User: This site on the single-stranded DNA-binding protein from Aerococcus mixes charged and polar side chains with greasy ones, across helices, strands and loops. How can a nanobody cover the greasy parts while giving the polar groups partners to replace water? Both chains are numbered sequentially, with no antibody numbering scheme.

Target: MNQVQLIGRIVRDVTLQTVGQDQKKIVRNAIAVNNYRHHDKNANFIPIIAWNQRAQLMADYLQKGDEVGIVGHLHSYHYENQQGQTVHALEVVISELTFLRKKQNQSLTFDDLVGNPDEKIAQ

Starting nanobody: QVQLQESGGGLVQAGGSLRLSCAASGRGVRIGGMGWYRQAPGKERELVATISDKGSTNYADSVRGRFTIARDNAKNTVYLQMNSLNPEDTAVYYCNADALDRPTGRVREYWGQGTQVTVSS

Computed backbone of the complex, before any changes:
Amino acid sequence: MNQVQLIGRIVRDVTLQTVGQDQKKIVRNAIAVNNYRHHDKNANFIPIIAWNQRAQLMADYLQKGDEVGIVGHLHSYHYENQQGQTVHALEVVISELTFLRKKQNQSLTFDDLVGNPDEKIAQ
Amino acid sequence: QVQLQESGGGLVQAGGSLRLSCAASGRGVRIGGMGWYRQAPGKERELVATISDKGSTNYADSVRGRFTIARDNAKNTVYLQMNSLNPEDTAVYYCNADALDRPTGRVREYWGQGTQVTVSS
């Protein structure tokens, strides 16, 4: 079993990119996960990647500082840096998103996705 | 839970056209992005086209200019108009949708069972 579940805040501005001949959409970012005891101001920064519809969804509705829940799996990869050293890396490939809290003072909010009936097609 | 009901597949001559439909339904959900993927025998499933809830579309290079994706938000239905079909388009076509569970804010991906499209030479 390879599954990761995290709650945290989006670290960077969300940028949507298109790659490959299949025009796949990708978002690369990180989430900041707070330490348990709050004695340590350092957060854990967990790299994340989203593809296609999830990437588009993140770009449309999420901003730096927004709180999200994610479910995904770990993907490991490695590359050689310019000094010839092998660098090992891990990222979470997102399969599920949960919109939690919006950063205050944002023009795009959780309400735009989940529940402003006056502004969205009703379900 | 969300159900996706595909229709419109079948057998068609090369150069012909087909229109696929996929209706999404579910209680307490909002349908987000929708799309079509396909899987030919012996190949991996590949992206064909997607459309966001805001109408932003995306197409694989192999179908650009021949296929058109559209959606009817009132019916939660996505359509794929397939023109100028050739034998390489033969595959099982799968509908895909993201759905937001309104009480929890959770977004999950759902797949249809697939519909066969066969293009004869």

Model: It has to match shape and chemistry together. The structures and binding effects here, however plausible, are computed rather than measured. Each candidate is built on and compared with the best design so far, called the reference. Substitutions are always in the binder, and I label target residues as such.

User: Comment on whether G32F favours or disfavours binding to the target.

Model: It is predicted to favour binding, and this candidate becomes the reference. In CDR1, G32 has no steady contact, whereas phenylalanine rests against target L57 and Y61, plausibly covering a hydrophobic patch that glycine leaves bare. Binder R30 also gains a hydrogen bond to target Y61, although binder G105 loses its backbone bond to target F99.

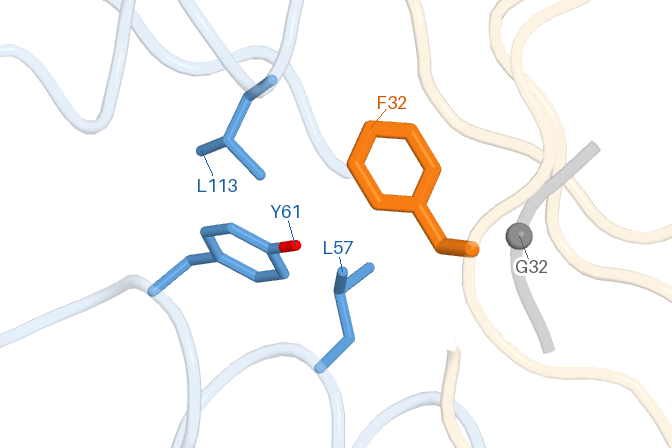
G32F near target L57, Y61 and L113, with the old side chain gray, the new one orange and target residues blue. In every panel, a dashed line is a polar contact in that particular model; the text counts only contacts that most of the models share.

User: What would you expect R30N/R108Y to do to the strength of binding, if anything?

Model: Probably weaken it greatly, since no reliable binding pose emerges. In the reference, R30 in CDR1 hydrogen-bonds to target Y61, and R108 in CDR3 forms a salt bridge with target E96. Asparagine is shorter and tyrosine has no positive charge, so either substitution could be responsible.

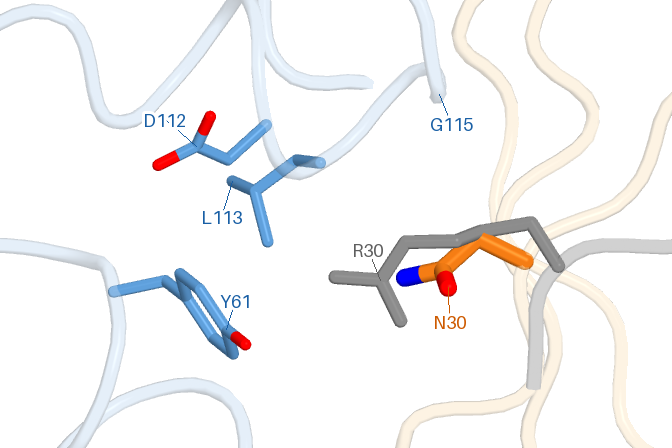
R30N laid onto the reference pose, near target Y61, D112, L113 and G115.

User: Does D101N/G105L make this binder stickier to the target?

Model: Yes, much stickier in the predictions, and both CDR3 substitutions join G32F in the new reference. G105 only grazes target L97 and T98, but leucine nestles among target F99, F110, D111 and V114, and the backbone bond to target F99 returns. Binder S56 also gains a hydrogen bond to target K25. Position 101 makes no steady contact before or after, so burial of the leucine is the likelier cause, though this pair cannot establish that.

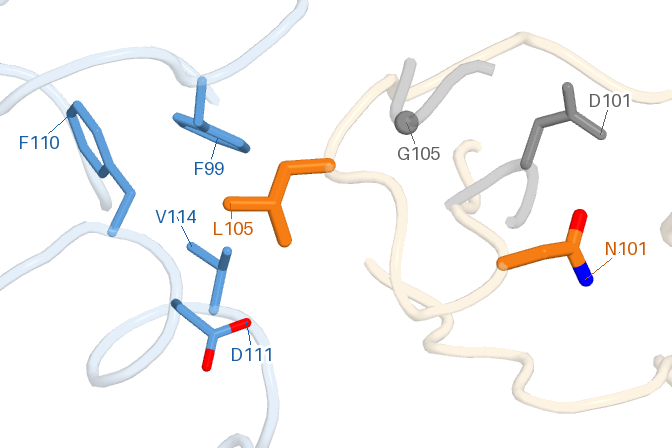
G105L and D101N, with target F99, F110, D111 and V114.

User: Tell me whether F32L/G33A affects how the binder binds the target.

Model: It seems to: modelled binding weakens sharply. F32 now touches target L57, Y61 and V114, while leucine keeps only target L57, and binder R30 loses its bond to target Y61. Next door, alanine presses on target Q53, which G33 hardly reaches. The loss of the ring, crowding by the new methyl group, or both may be at work.

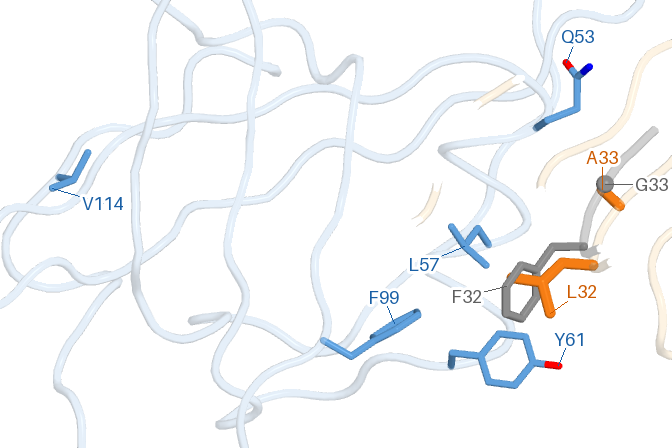
F32L and G33A, with target Q53, L57, Y61, F99 and V114.

User: Is the D53G/V107G variant a stronger binder?

Model: No, it is predicted to be far weaker, with no dependable pose. D53 in CDR2 hydrogen-bonds to target Y61, despite lying near the like-charged target D60. V107 in CDR3 sits against target L57 and F99 and pairs its backbone with target L97. Glycines remove those side chains and loosen the backbone, but their separate effects are unknown.

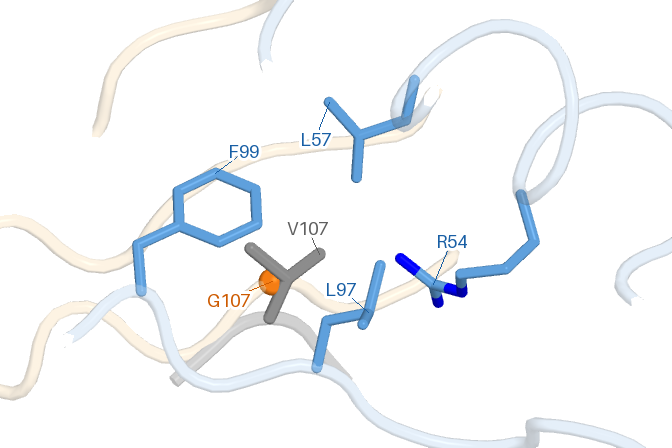
V107G, with target R54, L57, L97 and F99.

User: Comment on whether L105I favours or disfavours binding.

Model: It strongly disfavours predicted binding. Isoleucine touches only target T98, giving up leucine's hydrophobic niche and the backbone bond to target F99. The two residues are isomers, so greasiness alone is not enough. Branching right beside the backbone probably fits poorly here.

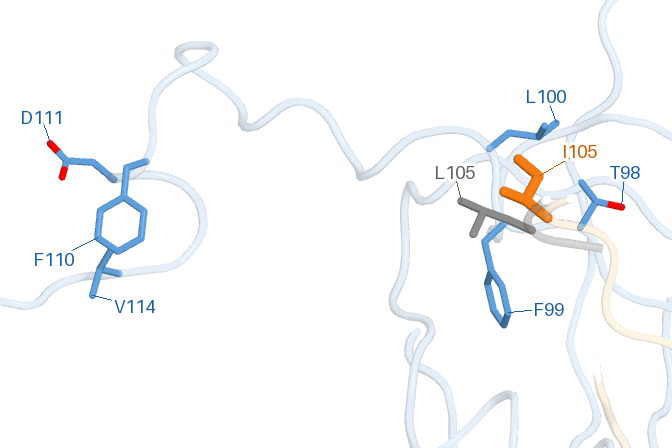
L105I, with target T98, F99, L100, F110, D111 and V114.

User: What would you expect from T50L/V107W?

Model: Probably much weaker binding, as the complex has no convincing pose. T50 in CDR2 normally lies against the polar target Q53, and V107 against target L57 and F99. Both replacements are bulkier and could overfill their spaces.

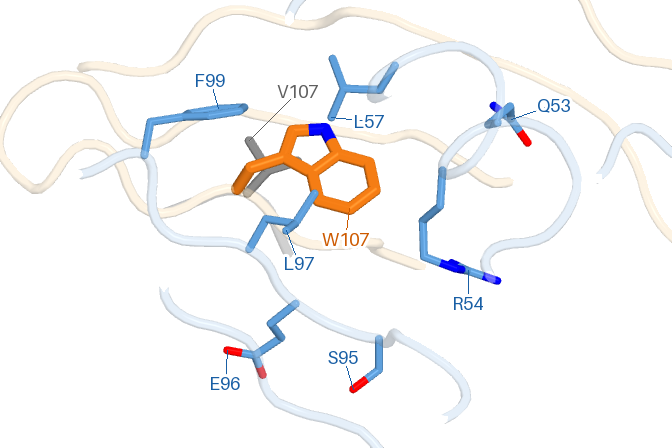
V107W, with target Q53, R54, L57, S95, E96, L97 and F99.

User: Does V107Y make the binder stickier?

Model: No, it is predicted to be far less sticky, again without a reliable pose. This time position 107 alone is responsible. Valine suits an extended strand and fits against target L57 and F99, whereas a large ring plausibly pushes the backbone away from its partner, target L97.

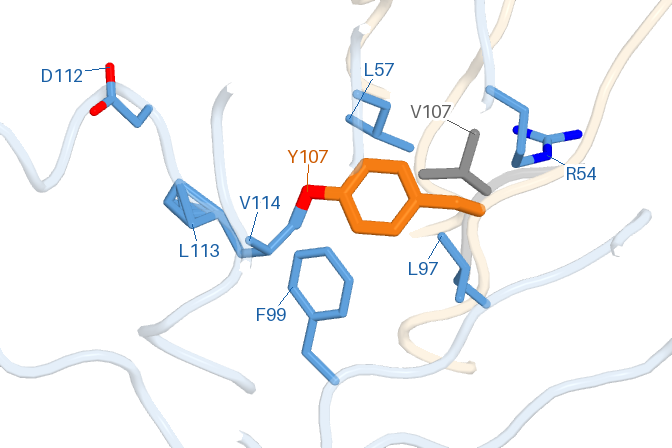
V107Y, with target R54, L57, L97, F99, D112, L113 and V114.

User: Tell me whether R30I affects binding.

Model: It seems to: computed binding weakens. In the current reference, R30 hydrogen-bonds to target Y61 and the backbone of target V114. Isoleucine cannot do that, and leans on target F110 and V114 instead, while binder F32 loses touch with target V114. The new hydrophobic contact apparently does not repay those losses.

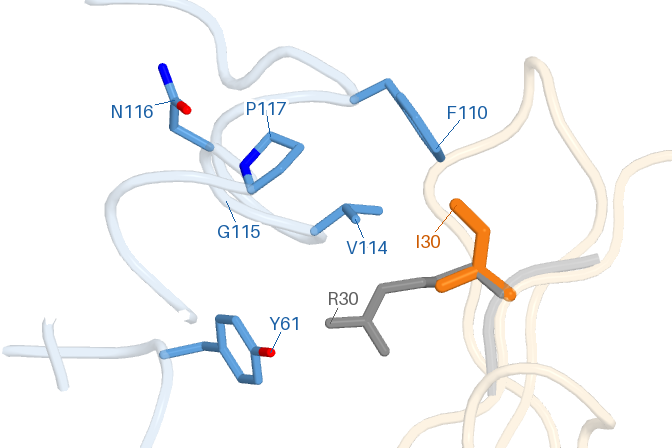
R30I, with target Y61, F110, V114, G115, N116 and P117.

User: Is the G35L/R102G variant a stronger binder?

Model: No, it is modelled as much weaker, and the pose shifts. G35 in CDR1 scarcely meets target Q53, but leucine pushes against target N52 and Q53, and binder Y37 and T50 lose their hold on that glutamine. In CDR3, R102G gives up contact with target G115. Crowding around target Q53 is a plausible cause, though it is not isolated.

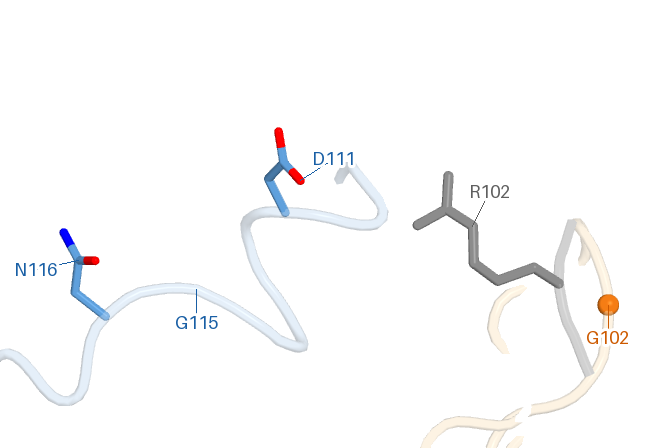
R102G, with target D111, G115 and N116.

User: Comment on whether G33L/N96T favours or disfavours binding.

Model: It heavily disfavours binding in the predictions, leaving no trustworthy pose. Both positions face target Q53: G33 just brushes it, and N96 in CDR3 hydrogen-bonds to it. Leucine may take up the glutamine's room, and threonine may be too short to keep the bond.

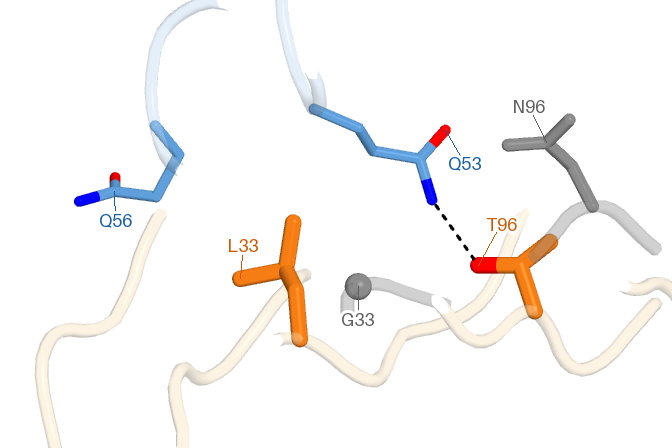
G33L and N96T, with target Q53 and Q56.

User: What would you expect R30K to do?

Model: Probably weaken binding. Lysine keeps the positive charge, but it lies against target F110 and V114 without arginine's hydrogen bonds to target Y61 and the target V114 backbone. Since isoleucine loses these too, the position seems to depend on the reach and spread of arginine's donor groups.

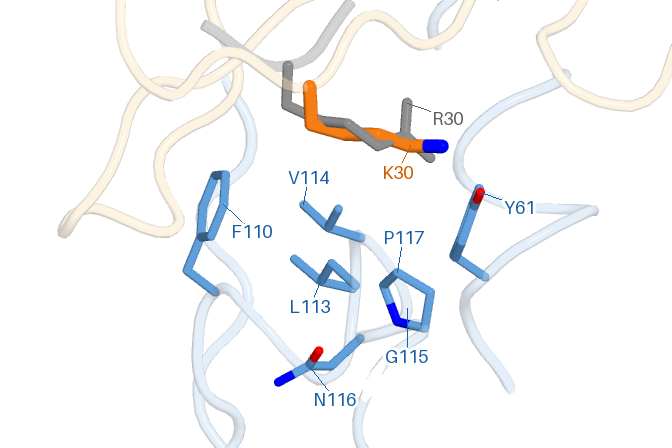
R30K, with target Y61, F110, L113, V114, G115, N116 and P117.

User: Does R30K/N58D make the binder stickier?

Model: No, it is predicted to be less sticky. K30 touches target V114 but again lacks arginine's hydrogen bonds. In CDR2, N58 bonds to the backbone of target Q23, while aspartate, which has no side-chain donor, only rests on target K25 and forms no salt bridge with it. R30K is already unfavourable alone, so the share due to N58D is unclear.

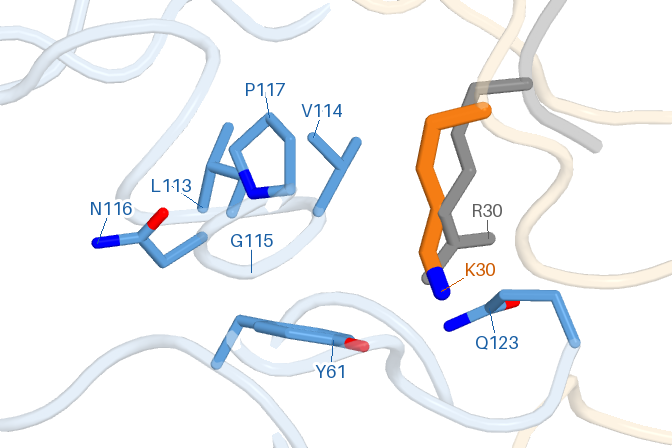
R30K, with target Y61, L113, V114, G115, N116, P117 and Q123.

User: Tell me whether F32L/S56T affects binding.

Model: It seems to: predicted binding weakens. Leucine again keeps target L57 but not target Y61 or V114. In CDR2, threonine loses serine's hydrogen bond to target K25 and only skims target Q56. The drop is smaller than with F32L/G33A, hinting that alanine at 33 carries its own cost, although neither candidate isolates F32L.

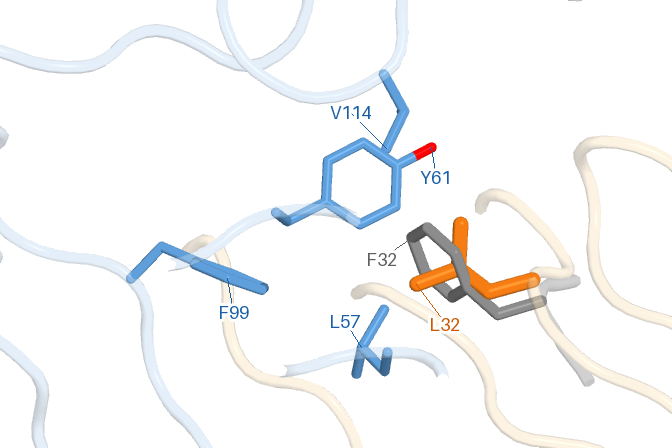
F32L, with target L57, Y61, F99 and V114.

User: Is the S56G/L105I variant a stronger binder?

Model: No, the predictions make it far weaker. Glycine gives up the bond to target K25, and isoleucine again touches target T98 in place of the niche around target F99. L105I alone causes a large drop, so this says little about S56G.

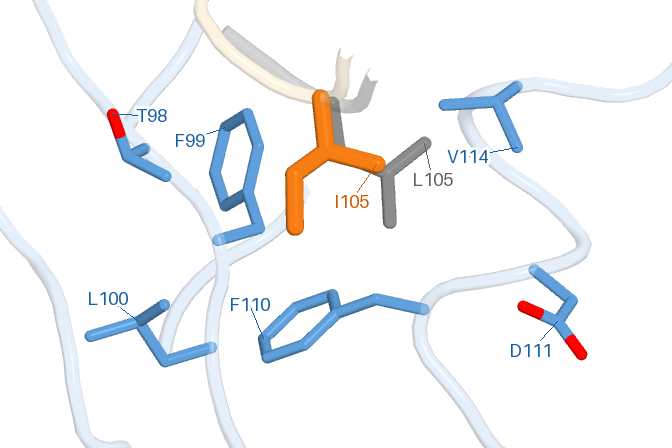
L105I, with target T98, F99, L100, F110, D111 and V114.

User: Comment on whether L100Y favours or disfavours binding.

Model: It is predicted to disfavour binding strongly. Binder L100 in CDR3 makes only glancing contact with target V114, while tyrosine lies against target F110 and V114. Elsewhere, binder S56 loses its bond to target K25, and binder R106 its contact with target T98. These changes do not readily explain so large a drop, but added contact is evidently no guarantee of improvement.

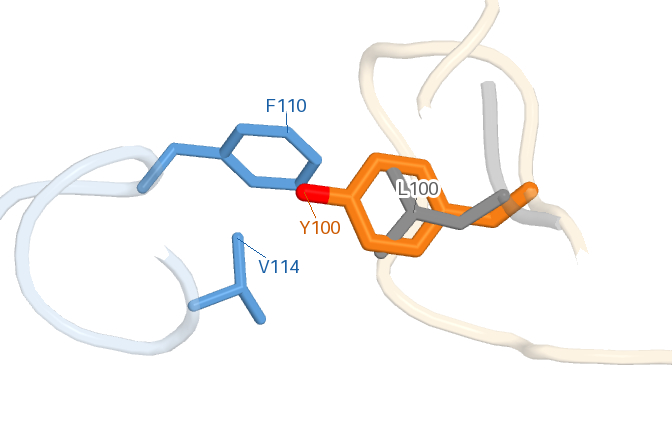
L100Y, with target F110 and V114.

User: What would you expect R102L/L105N to do to binding?

Model: Probably weaken it. Leucine at 102 loses arginine's contact with target G115. Asparagine at 105 gives up the hydrophobic packing, but keeps the backbone pairing with target F99 and adds a side-chain bond to that backbone. Asparagine branches at the same carbon as leucine, which may be why this candidate suffers less than L105I.

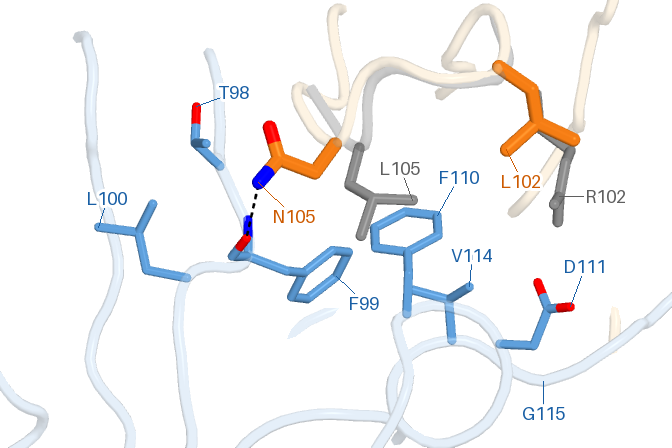
L105N and R102L, with target T98, F99, L100, F110, D111, V114 and G115.

User: Does R108G make the binder stickier?

Model: No, much less sticky by prediction. R108 lies along target E96 and forms a salt bridge with it, while glycine is left almost out of reach. Binder F32, S56 and L105 also lose contacts. Charge pairing probably helps secure this stretch of CDR3, consistent with the R30N/R108Y result, though glycine's flexibility may contribute.

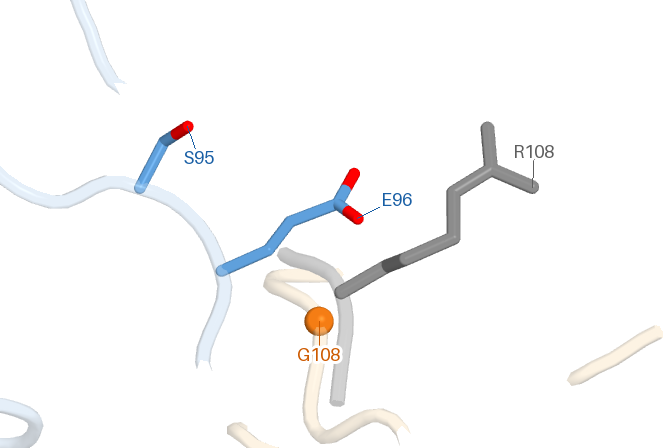
R108G, with target S95 and E96.

User: Which design is best overall, and what does this target want from a binder?

Model: The best carries G32F/D101N/G105L. It is predicted to bind far better than the starting nanobody, and its interface is modelled with confidence.

Final nanobody: QVQLQESGGGLVQAGGSLRLSCAASGRGVRIFGMGWYRQAPGKERELVATISDKGSTNYADSVRGRFTIARDNAKNTVYLQMNSLNPEDTAVYYCNADALNRPTLRVREYWGQGTQVTVSS

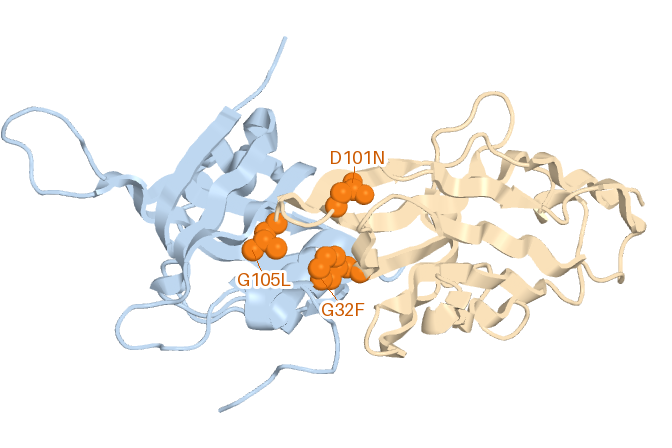
The whole final complex, with the target pale blue, the binder pale orange and the side chains that differ from the start as orange spheres.

The predictions favour a CDR3 that pairs its backbone with target L97 and F99. Along that stretch, they favour leucine at 105 reaching target F99, F110 and V114, a compact valine at 107 against target L57 and F99, and arginine at 108 opposite target E96. Salt bridges from binder R106 to target E96, and from binder D98 and E109 to target R54, complete the charge pattern, though those residues are never varied.

In CDR1, they favour phenylalanine at 32 over target L57, Y61 and V114, and arginine at 30 for its hydrogen bonds. Around target Q53, they suggest keeping glycines at binder 33 and 35 and polar partners at binder Y37, T50 and N96, although that evidence comes from paired substitutions and modelled contacts.

They argue against isoleucine at 105, aromatic bulk at 100 or 107, crowding target Q53, and replacing the arginines at 30 and 108. Added hydrophobic bulk appears to pay only where the target has room for its shape and the surrounding polar network largely survives.